# Nanobody variants against a TRASH domain-containing protein

The surface this nanobody covers is mostly loop, with short helical stretches alongside. It offers a nonpolar patch of cysteine, methionine, proline and alanine, bordered by a lysine and several glutamates. It belongs to the target, a TRASH domain-containing protein from Bacteroidota.

Target sequence: MRTNLAIASLMALSFAACDSSKPKETTPAPAATAIMPVDSTKSYDIALVNNKKDPACGMPVTAGIADTAHYKDKVLGFCGTECKNEFKKNPDALIAAAELK

Starting nanobody (VHH): DVQLVESGGGLVQPGGSLRLSCAASGFTDSIKVMGWFRQAPGKEREFIGAILVATGRTFYAVSVKGRFTISRDNSKNTLYLQMNSLRPEDTAVYYCAAYVYSSSTGEDELYWGQGTLVTVSS

Computed backbone of the complex, before any changes:
């Protein structure tokens, strides 16, 4: 940890180490372990939402959740804000496609 | 039971255009949704857009709407991403995804391609 800070001072061209590596760490995850897309610098935990699929576009929440909204007492996850806006135009017609859990 | 292969990535100058392709093979008749995601170095994977196979309806992330267009050629089972007005912040590995009903497991499954690198730089 401490030496880590000193290395940061040469960071400009820091590598991959760590880049990768950061060491190393570890899993060279393609998307890191969290594997959640970031849209507008936000991402949400799958456990916080009550749906399996984005009710507008049909992508599963496991592909990533960038936005949320309430539907009655449930919280829905969406791939992005356009999907949320589409759902809000007719939520009762689209809610079945969300496959609530 | 579905395989996805992306192609078309490369180096392009800011303001330029590229077209990515994603060829789907295997049991493609069960594909329900296809989409594009990207991951820049040091960032989490970002949704770019999706197309519903049954209706052709498309959805886009705010960051790319108006610059990127998704289309699909049903006869070739190929998904496209036309990227225009590219910016350095569009630099990322771009991934194709397909959400598919799997008859072998009886459940819907998400498949990913291997990714294709797009670099936007002077």
């Amino acid at each position: 940890m401490r030496t880590n800070l000193a290395i940061a001072s040469l960071m400009a061209l820091s590598f991959a180490a760590c880049d990768s590596s950061k060491p190393k760490e570890t899993t060279p995850a393609p998307a890191a372990t969290a594997i959640m897309p970031v849209d507008s610098t936000k991402s949400y935990d799958i456990a916080l939402v009550n749906n399996k699929k984005d009710p507008a576009c049909g992508m599963p929440v496991t592909a990533g959740i960038a936005d949320t909204a309430h539907y009655k007492d449930k919280v829905l996850g969406f791939c992005g804000t356009e999907c949320k806006n589409e759902f809000k135009k007719n939520p009762d017609a689209l809610i079945a496609a969300a496959e609530l859990k | 039971d579905v395989q996805l292969v992306e192609s078309g990535g490369g180096l392009v100058q800011p303001g330029g255009s590229l077209r990515l392709s994603c060829a789907a093979s295997g049991f493609t008749d069960s594909i329900k949704v296809m989409g594009w995601f990207r991951q820049a170095p040091g960032k989490e994977r970002e949704f770019i857009g999706a197309i519903l196979v049954a209706t052709g309806r498309t959805f886009y992330a705010v960051s790319v709407k108006g610059r990127f267009t998704i289309s699909r050629d049903n006869s070739k089972n190929t998904l496209y991403l036309q990227m225009n007005s590219l910016r350095p912040e569009d630099t990322a590995v771009y991934y194709c995804a397909a959400y598919v009903y799997s008859s072998s497991t009886g459940e819907d499954e998400l498949y990913w391609g291997q990714g294709t690198l797009v670099t936007v730089s002077s």

All structures and binding effects here are computed estimates, presumably sensible but never measured. Residues are numbered sequentially along each chain, not by an antibody scheme.

In the starting model, the target loop from A56 to P60 lies against binder residues V33 in CDR1, L52 and F59 in CDR2, and Y99 and L110 in CDR3. The target's helical A63 meets the binder's F37, L110 and W112. Salt bridges join binder R57, K65 and D108 to target E86, E82 and K53, respectively.

Each trial mutates the template, meaning the best design so far, and is judged against it.

## Trial 1: V33M

Versus the template, the V33M variant is predicted to be a far weaker binder. The binder's V33 rests against target G58 and M59, and with methionine the complex cannot be modelled reliably. Glycine lets a partner come close to the backbone, so there may be room for a compact valine but not a longer side chain. V33 stays.

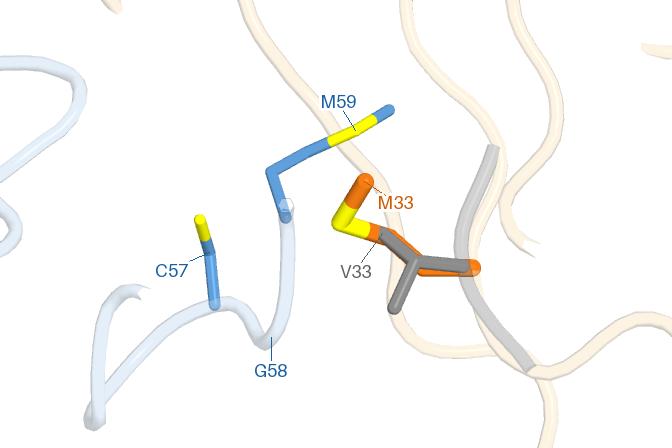
V33M is laid onto the template's pose, with the old side chain gray, the new one orange and target C57, G58 and M59 blue. Only one of the repeated predictions is pictured each time, with dashes for its possible hydrogen bonds; the description keeps to bonds found in a majority of the models.

## Trial 2: L110F

With the template as reference, L110F is predicted to be far worse. Leucine at this CDR3 position touches both P60 and A63 of the target, whereas the phenylalanine variant has no dependable placement. Both residues are hydrophobic, so the bulk or shape of the ring is the likelier problem. The mutation is dropped.

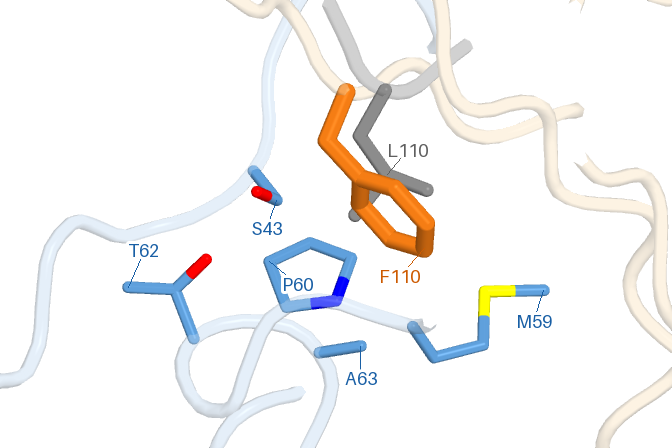
L110F is shown with target S43, M59, P60, T62 and A63.

## Trial 3: L110I

Here L110I is expected to lower binding sharply. Whether the contacts with target P60 and A63 survive is unclear, because the modelled complex is uncertain. Isoleucine matches leucine in size but branches nearer the backbone, which suggests that this site is sensitive to shape even at equal volume. The template keeps leucine.

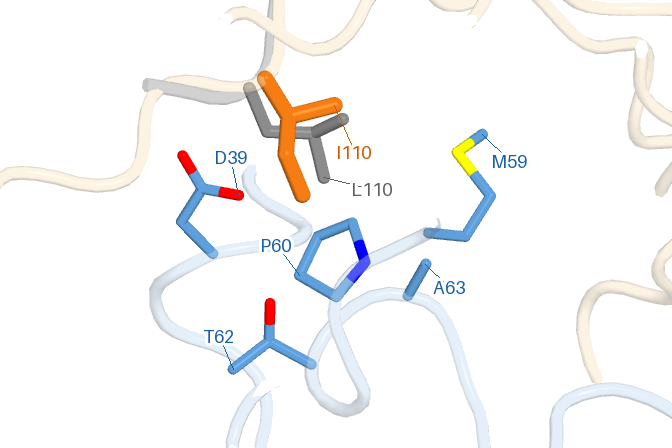
L110I appears beside target D39, M59, P60, T62 and A63.

## Trial 4: K32E, Y99M and D108Q

Computed for K32E, Y99M and D108Q together: essentially unaltered binding to the target. The binder's K32 sits near the like charge of target K53, and E32 removes that pairing without making a stable contact of its own. M99 keeps the tyrosine's contact with target P60 but loses K53. Q108 trades the salt bridge with target K53 for a hydrogen bond to the backbone of target K52 and contact with P60.

The binder also shifts. Its Y101 now hydrogen-bonds to target K53 and E99, while its E44 loses a hydrogen bond to target S43. Gains and losses may cancel, and none of the mutations is carried forward.

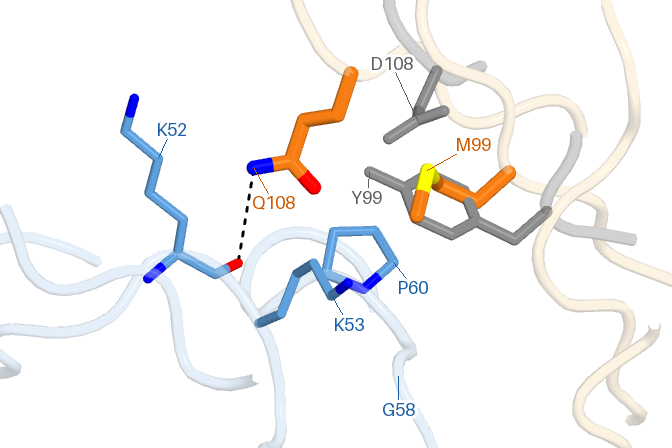
Y99M and D108Q are shown with target K52, K53, G58 and P60.

## Trial 5: L110K

Compared with the template, the L110K variant is modelled as much the weaker binder. No trustworthy arrangement emerges to replace leucine's packing against target P60 and A63. Neither of those side chains can compensate a charge, so partly burying a lysine there is probably costly. The template is unchanged.

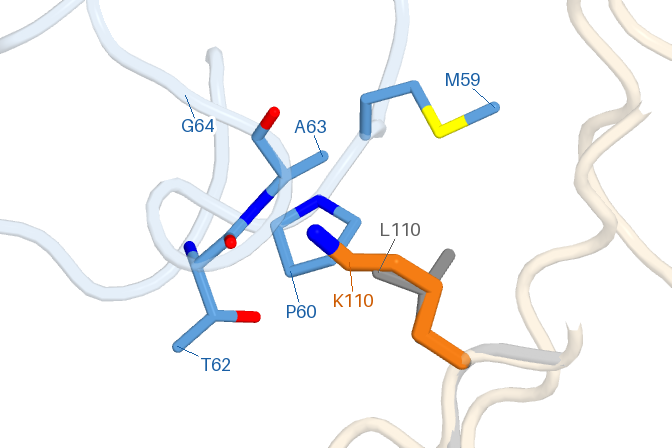
L110K is overlaid on the template's pose near target M59, P60, T62, A63 and G64.

## Trial 6: F59K

Set against the template, F59K comes out far worse in the prediction. The binder's F59 spans two parts of the target, touching loop residues A56 and C57 and helical C83 and E86. The lysine variant cannot be placed with confidence. A slim, charged chain presumably cannot cover this patch as a broad ring does, and F59 is retained.

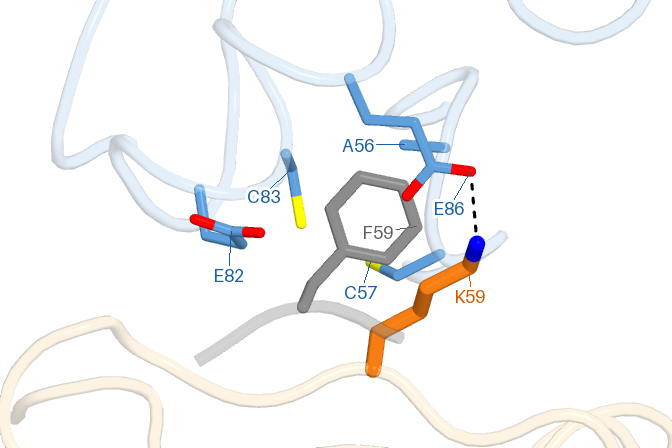
F59K is drawn among target A56, C57, E82, C83 and E86.

## Trial 7: L110W

Here L110W greatly lowers predicted binding. The variant has no well-defined position on the target, so its contacts cannot be read. Tryptophan may simply be too large for the space leucine fills beside target P60 and A63, in keeping with the phenylalanine result. Leucine stays.

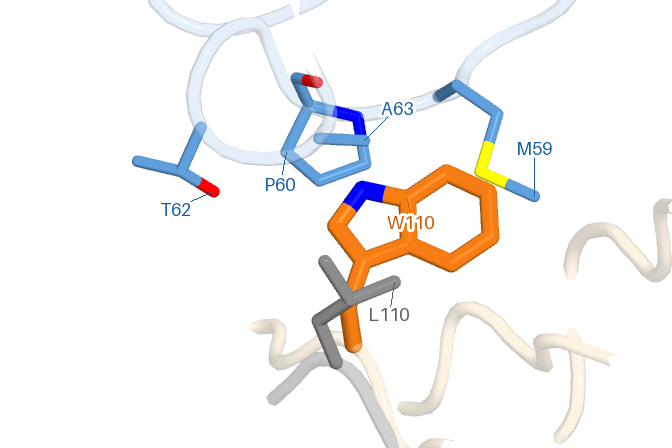
L110W is laid onto the template's pose beside target M59, P60, T62 and A63.

## Trial 8: K32D

Computed for K32D: weaker binding to the target. Replacing this CDR1 lysine with an acid should in principle relieve repulsion from target K53, yet the resulting complex is too uncertain to show any such benefit. The contacts do not explain the loss, and the template keeps K32.

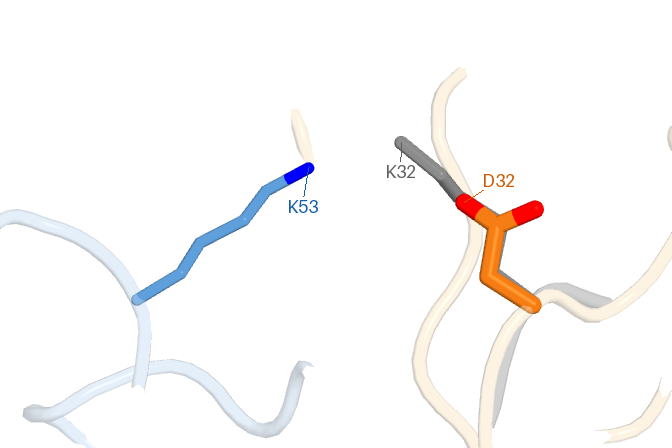
K32D is overlaid on the template's pose with target K53.

## Trial 9: L52R

Versus the template, the L52R variant is predicted to be the stronger binder. Leucine at this CDR2 position lies against target C57. Arginine preserves that contact and adds a hydrogen bond to the backbone of target A56. The pose shifts, and the binder's framework F47 gains contact with target C83.

Arginine plausibly suits this loop because its aliphatic stem can pack while its tip donates a hydrogen bond to an exposed carbonyl. The L52R variant becomes the template.

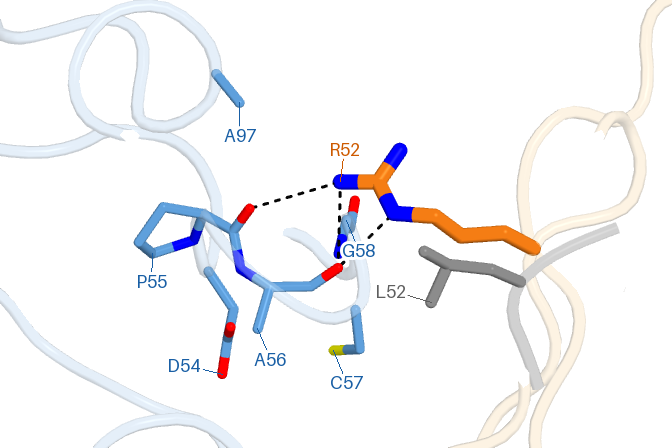
L52R is shown with target D54, P55, A56, C57, G58 and A97.

## Trial 10: R57E, Y99R and L110H

With the new template as reference, the combination of R57E, Y99R and L110H is predicted to be far worse. The model gives no reliable complex, so only the old contacts offer clues. Binder E57 puts an acid where arginine pairs with target E86, R99 brings a positive charge toward target K53, and H110 places a polar ring where leucine meets target P60 and A63. Any of these could hurt, and all are discarded.

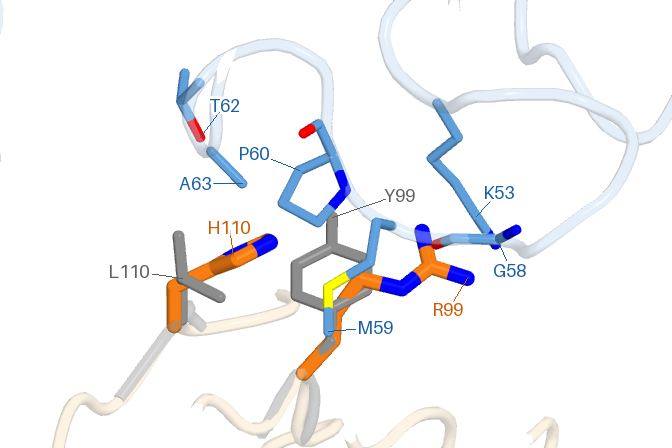
L110H and Y99R are laid onto the template's pose near target K53, G58, M59, P60, T62 and A63.

## Trial 11: Y99I

Here Y99I is expected to lower binding. The binder's tyrosine touches target K53 and P60, while isoleucine touches M59 and P60, and binder D108 gains packing against K53. The extra nonpolar contact apparently does not repay what position 99 gives up beside the lysine. The mutation is not kept.

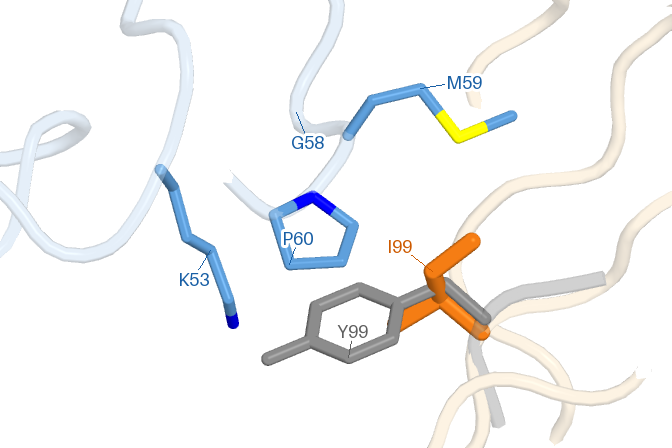
Y99I appears with target K53, G58, M59 and P60.

## Trial 12: A50V, R52Y and R57V

Computed for A50V, R52Y and R57V, all in CDR2: weaker binding to the target. V50 adds target M59 to alanine's contact with C57. Y52 keeps the arginine's partners and extends them, hydrogen-bonding to the backbone of target A56, C57 and G58 and lying against the latter two. V57, however, loses both the packing and the salt bridge with target E86. The binder shifts, and its V62 replaces K65 in packing against target E82.

The lost salt bridge may outweigh the added loop contacts, although this trial does not isolate it. The template stands.

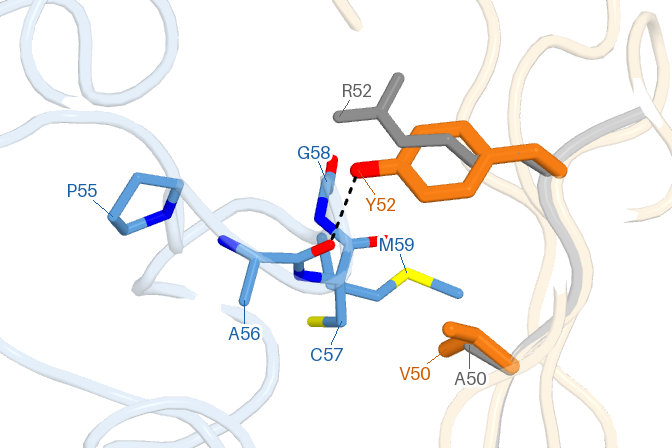
R52Y and A50V are shown with target P55 through M59, the old binder laid onto the new pose.

## Trial 13: Y99W

Compared with the template, the Y99W variant is predicted to bind far more weakly. Tryptophan touches target K53 and P60 just as tyrosine does, so the contacts alone do not account for the drop. The binder does move, perhaps because the larger ring fits only at some cost to the rest of the interface. Y99W is set aside.

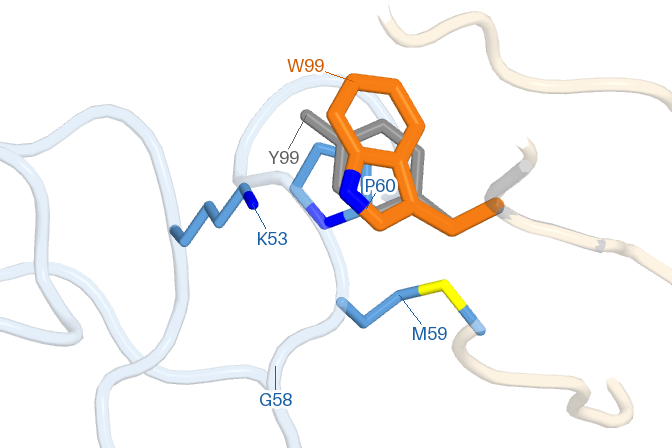
Y99W is drawn beside target K53, G58, M59 and P60, with the old binder laid onto the new pose.

## Trial 14: F59K with R52 present

Set against a template that now carries R52, F59K is again predicted to be far worse. This time the contacts can be read. K59 touches target C57, E82, C83 and E86 and forms a salt bridge with E86, but lacks the ring's contact with target A56. The pose shifts, and binder K65 stops packing against target E82. An added charge pair seems a poor substitute for the aromatic face, and F59 stays.

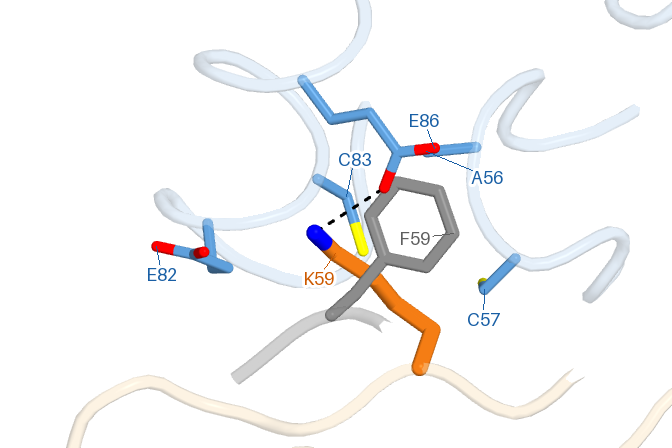
F59K is shown with target A56, C57, E82, C83 and E86.

## Trial 15: R52L, Y99N and L110I

Here R52L, Y99N and L110I together lower computed binding steeply. Returning to L52 keeps the contact with target C57 but removes the hydrogen bond to A56. N99 still touches target P60 and exchanges K53 for a hydrogen bond to the G58 backbone. I110 reaches the same target residues as leucine, P60 and A63.

Earlier single mutations favor R52 over leucine and L110 over isoleucine, so both changes probably contribute, while the effect of N99 remains unknown. None is carried forward.

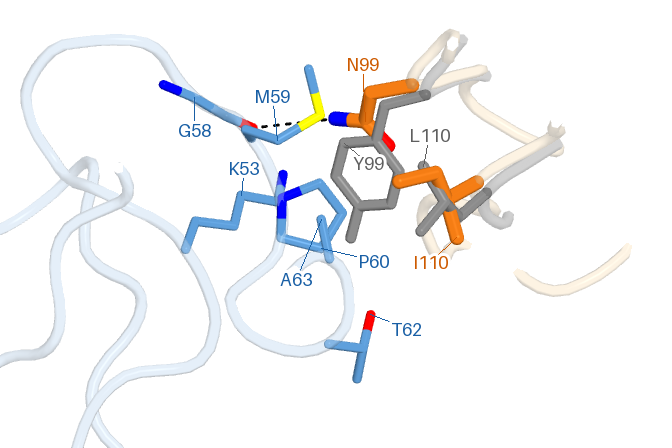
L110I and Y99N appear with target K53, G58, M59, P60, T62 and A63.

## Trial 16: V100A

Computed for V100A: tighter binding to the target. Neither valine nor alanine at this CDR3 position makes a lasting target contact. Elsewhere, binder K32 is no longer close to target K53, while binder F47 and W112 lose their contacts with target C83 and A63, respectively.

These changes do not clearly explain the gain. The smaller side chain may act indirectly by letting CDR3 settle differently. V100A joins L52R in the template.

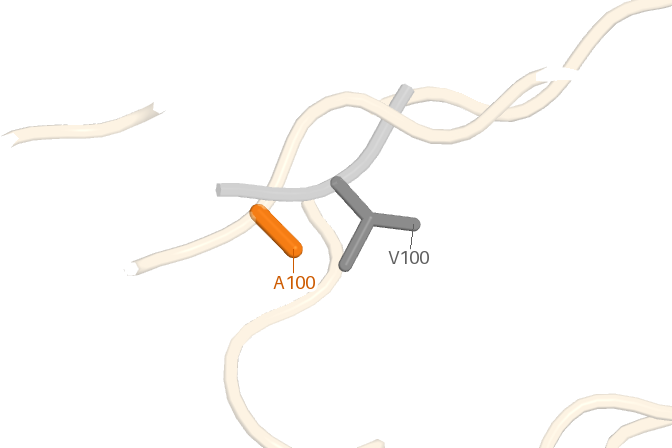
V100A is shown alone, with no target residue near enough to draw.

## Trial 17: F59R

Versus the template, the F59R variant is expected to be a much weaker binder. Arginine keeps the contacts with target A56, C57 and E86 and adds a salt bridge to E86, but loses C83. Binder R52 lets go of target A56 and C57, and binder V33 also loses C57. New contacts from binder F47, A50 and V62 to target C57, M59 and E82, respectively, apparently do not compensate.

As with lysine, pairing with the glutamate seems to be worth less than the fit of the ring. The template keeps F59.

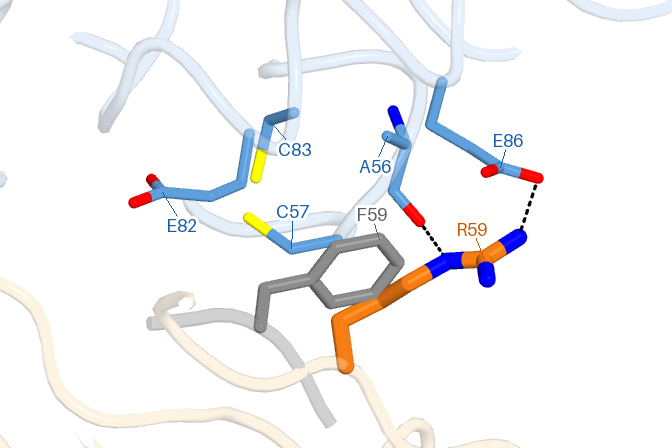
F59R is drawn among target A56, C57, E82, C83 and E86.

## Trial 18: A54D, Y99D and S103A

With the template as reference, the combination of A54D, Y99D and S103A is predicted to be better. Binder D99 keeps the contact with target P60 and forms a salt bridge with K53, where tyrosine only packs. Binder positions 54 and 103 have no consistent target contact before or after. The binder's D108 regains its own salt bridge with target K53, though it also comes near the like charge of target E99, and binder L110 adds contact with target T62.

Charge pairing around the lysine is the most visible explanation, but no variant tests Y99D alone. All three mutations are carried forward.

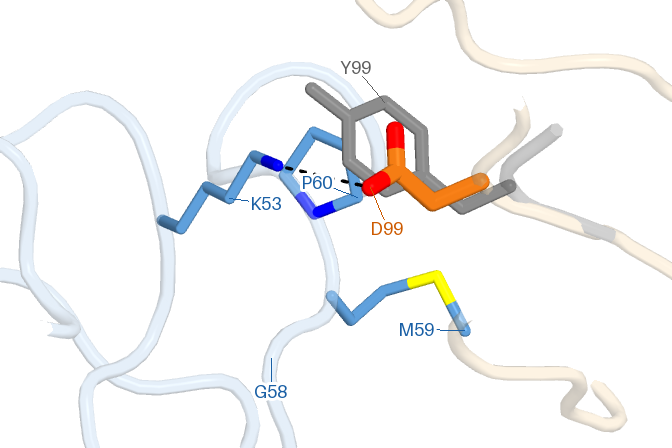
Y99D is shown with target K53, G58, M59 and P60.

## The design with L52R, A54D, Y99D, V100A and S103A

This variant ranks highest in the series and is predicted to bind far better than the starting nanobody, with a confidently modelled interface.

Final sequence: DVQLVESGGGLVQPGGSLRLSCAASGFTDSIKVMGWFRQAPGKEREFIGAIRVDTGRTFYAVSVKGRFTISRDNSKNTLYLQMNSLRPEDTAVYYCAADAYSASTGEDELYWGQGTLVTVSS

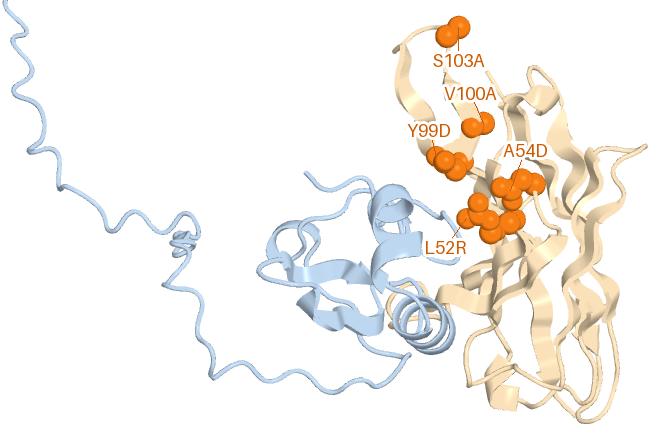
The whole final complex shows the target in pale blue and the binder in pale orange, with the side chains changed by L52R, A54D, Y99D, V100A and S103A as orange spheres.

## What this target wants from a binder

The predictions favor closely fitted nonpolar side chains over the central patch. These are a compact valine at binder 33 against target G58 and M59, phenylalanine at binder 59 across target A56, C57, C83 and E86, and leucine at binder 110 against target P60, T62 and A63. Framework residues F37, F47 and W112 add packing in the final model, although no trial varies them.

Around that patch, the predictions favor polar partners. Arginine at binder 52 both packs against target C57 and reaches the A56 backbone. The best design pairs binder R57 and K65 with target E86 and E82, and binder D99 and D108 with target K53, though none of these salt bridges is tested in isolation. Alanine is preferred to valine at binder 100, despite making no direct contact.

The changes to avoid, on these predictions, are methionine at binder 33, aspartate at 32, a positive charge in place of the ring at 59, isoleucine or tryptophan at 99, and an aromatic, a lysine or even isoleucine at 110. An extra salt bridge or hydrogen bond is not expected to improve binding if it costs the close fit on the nonpolar patch.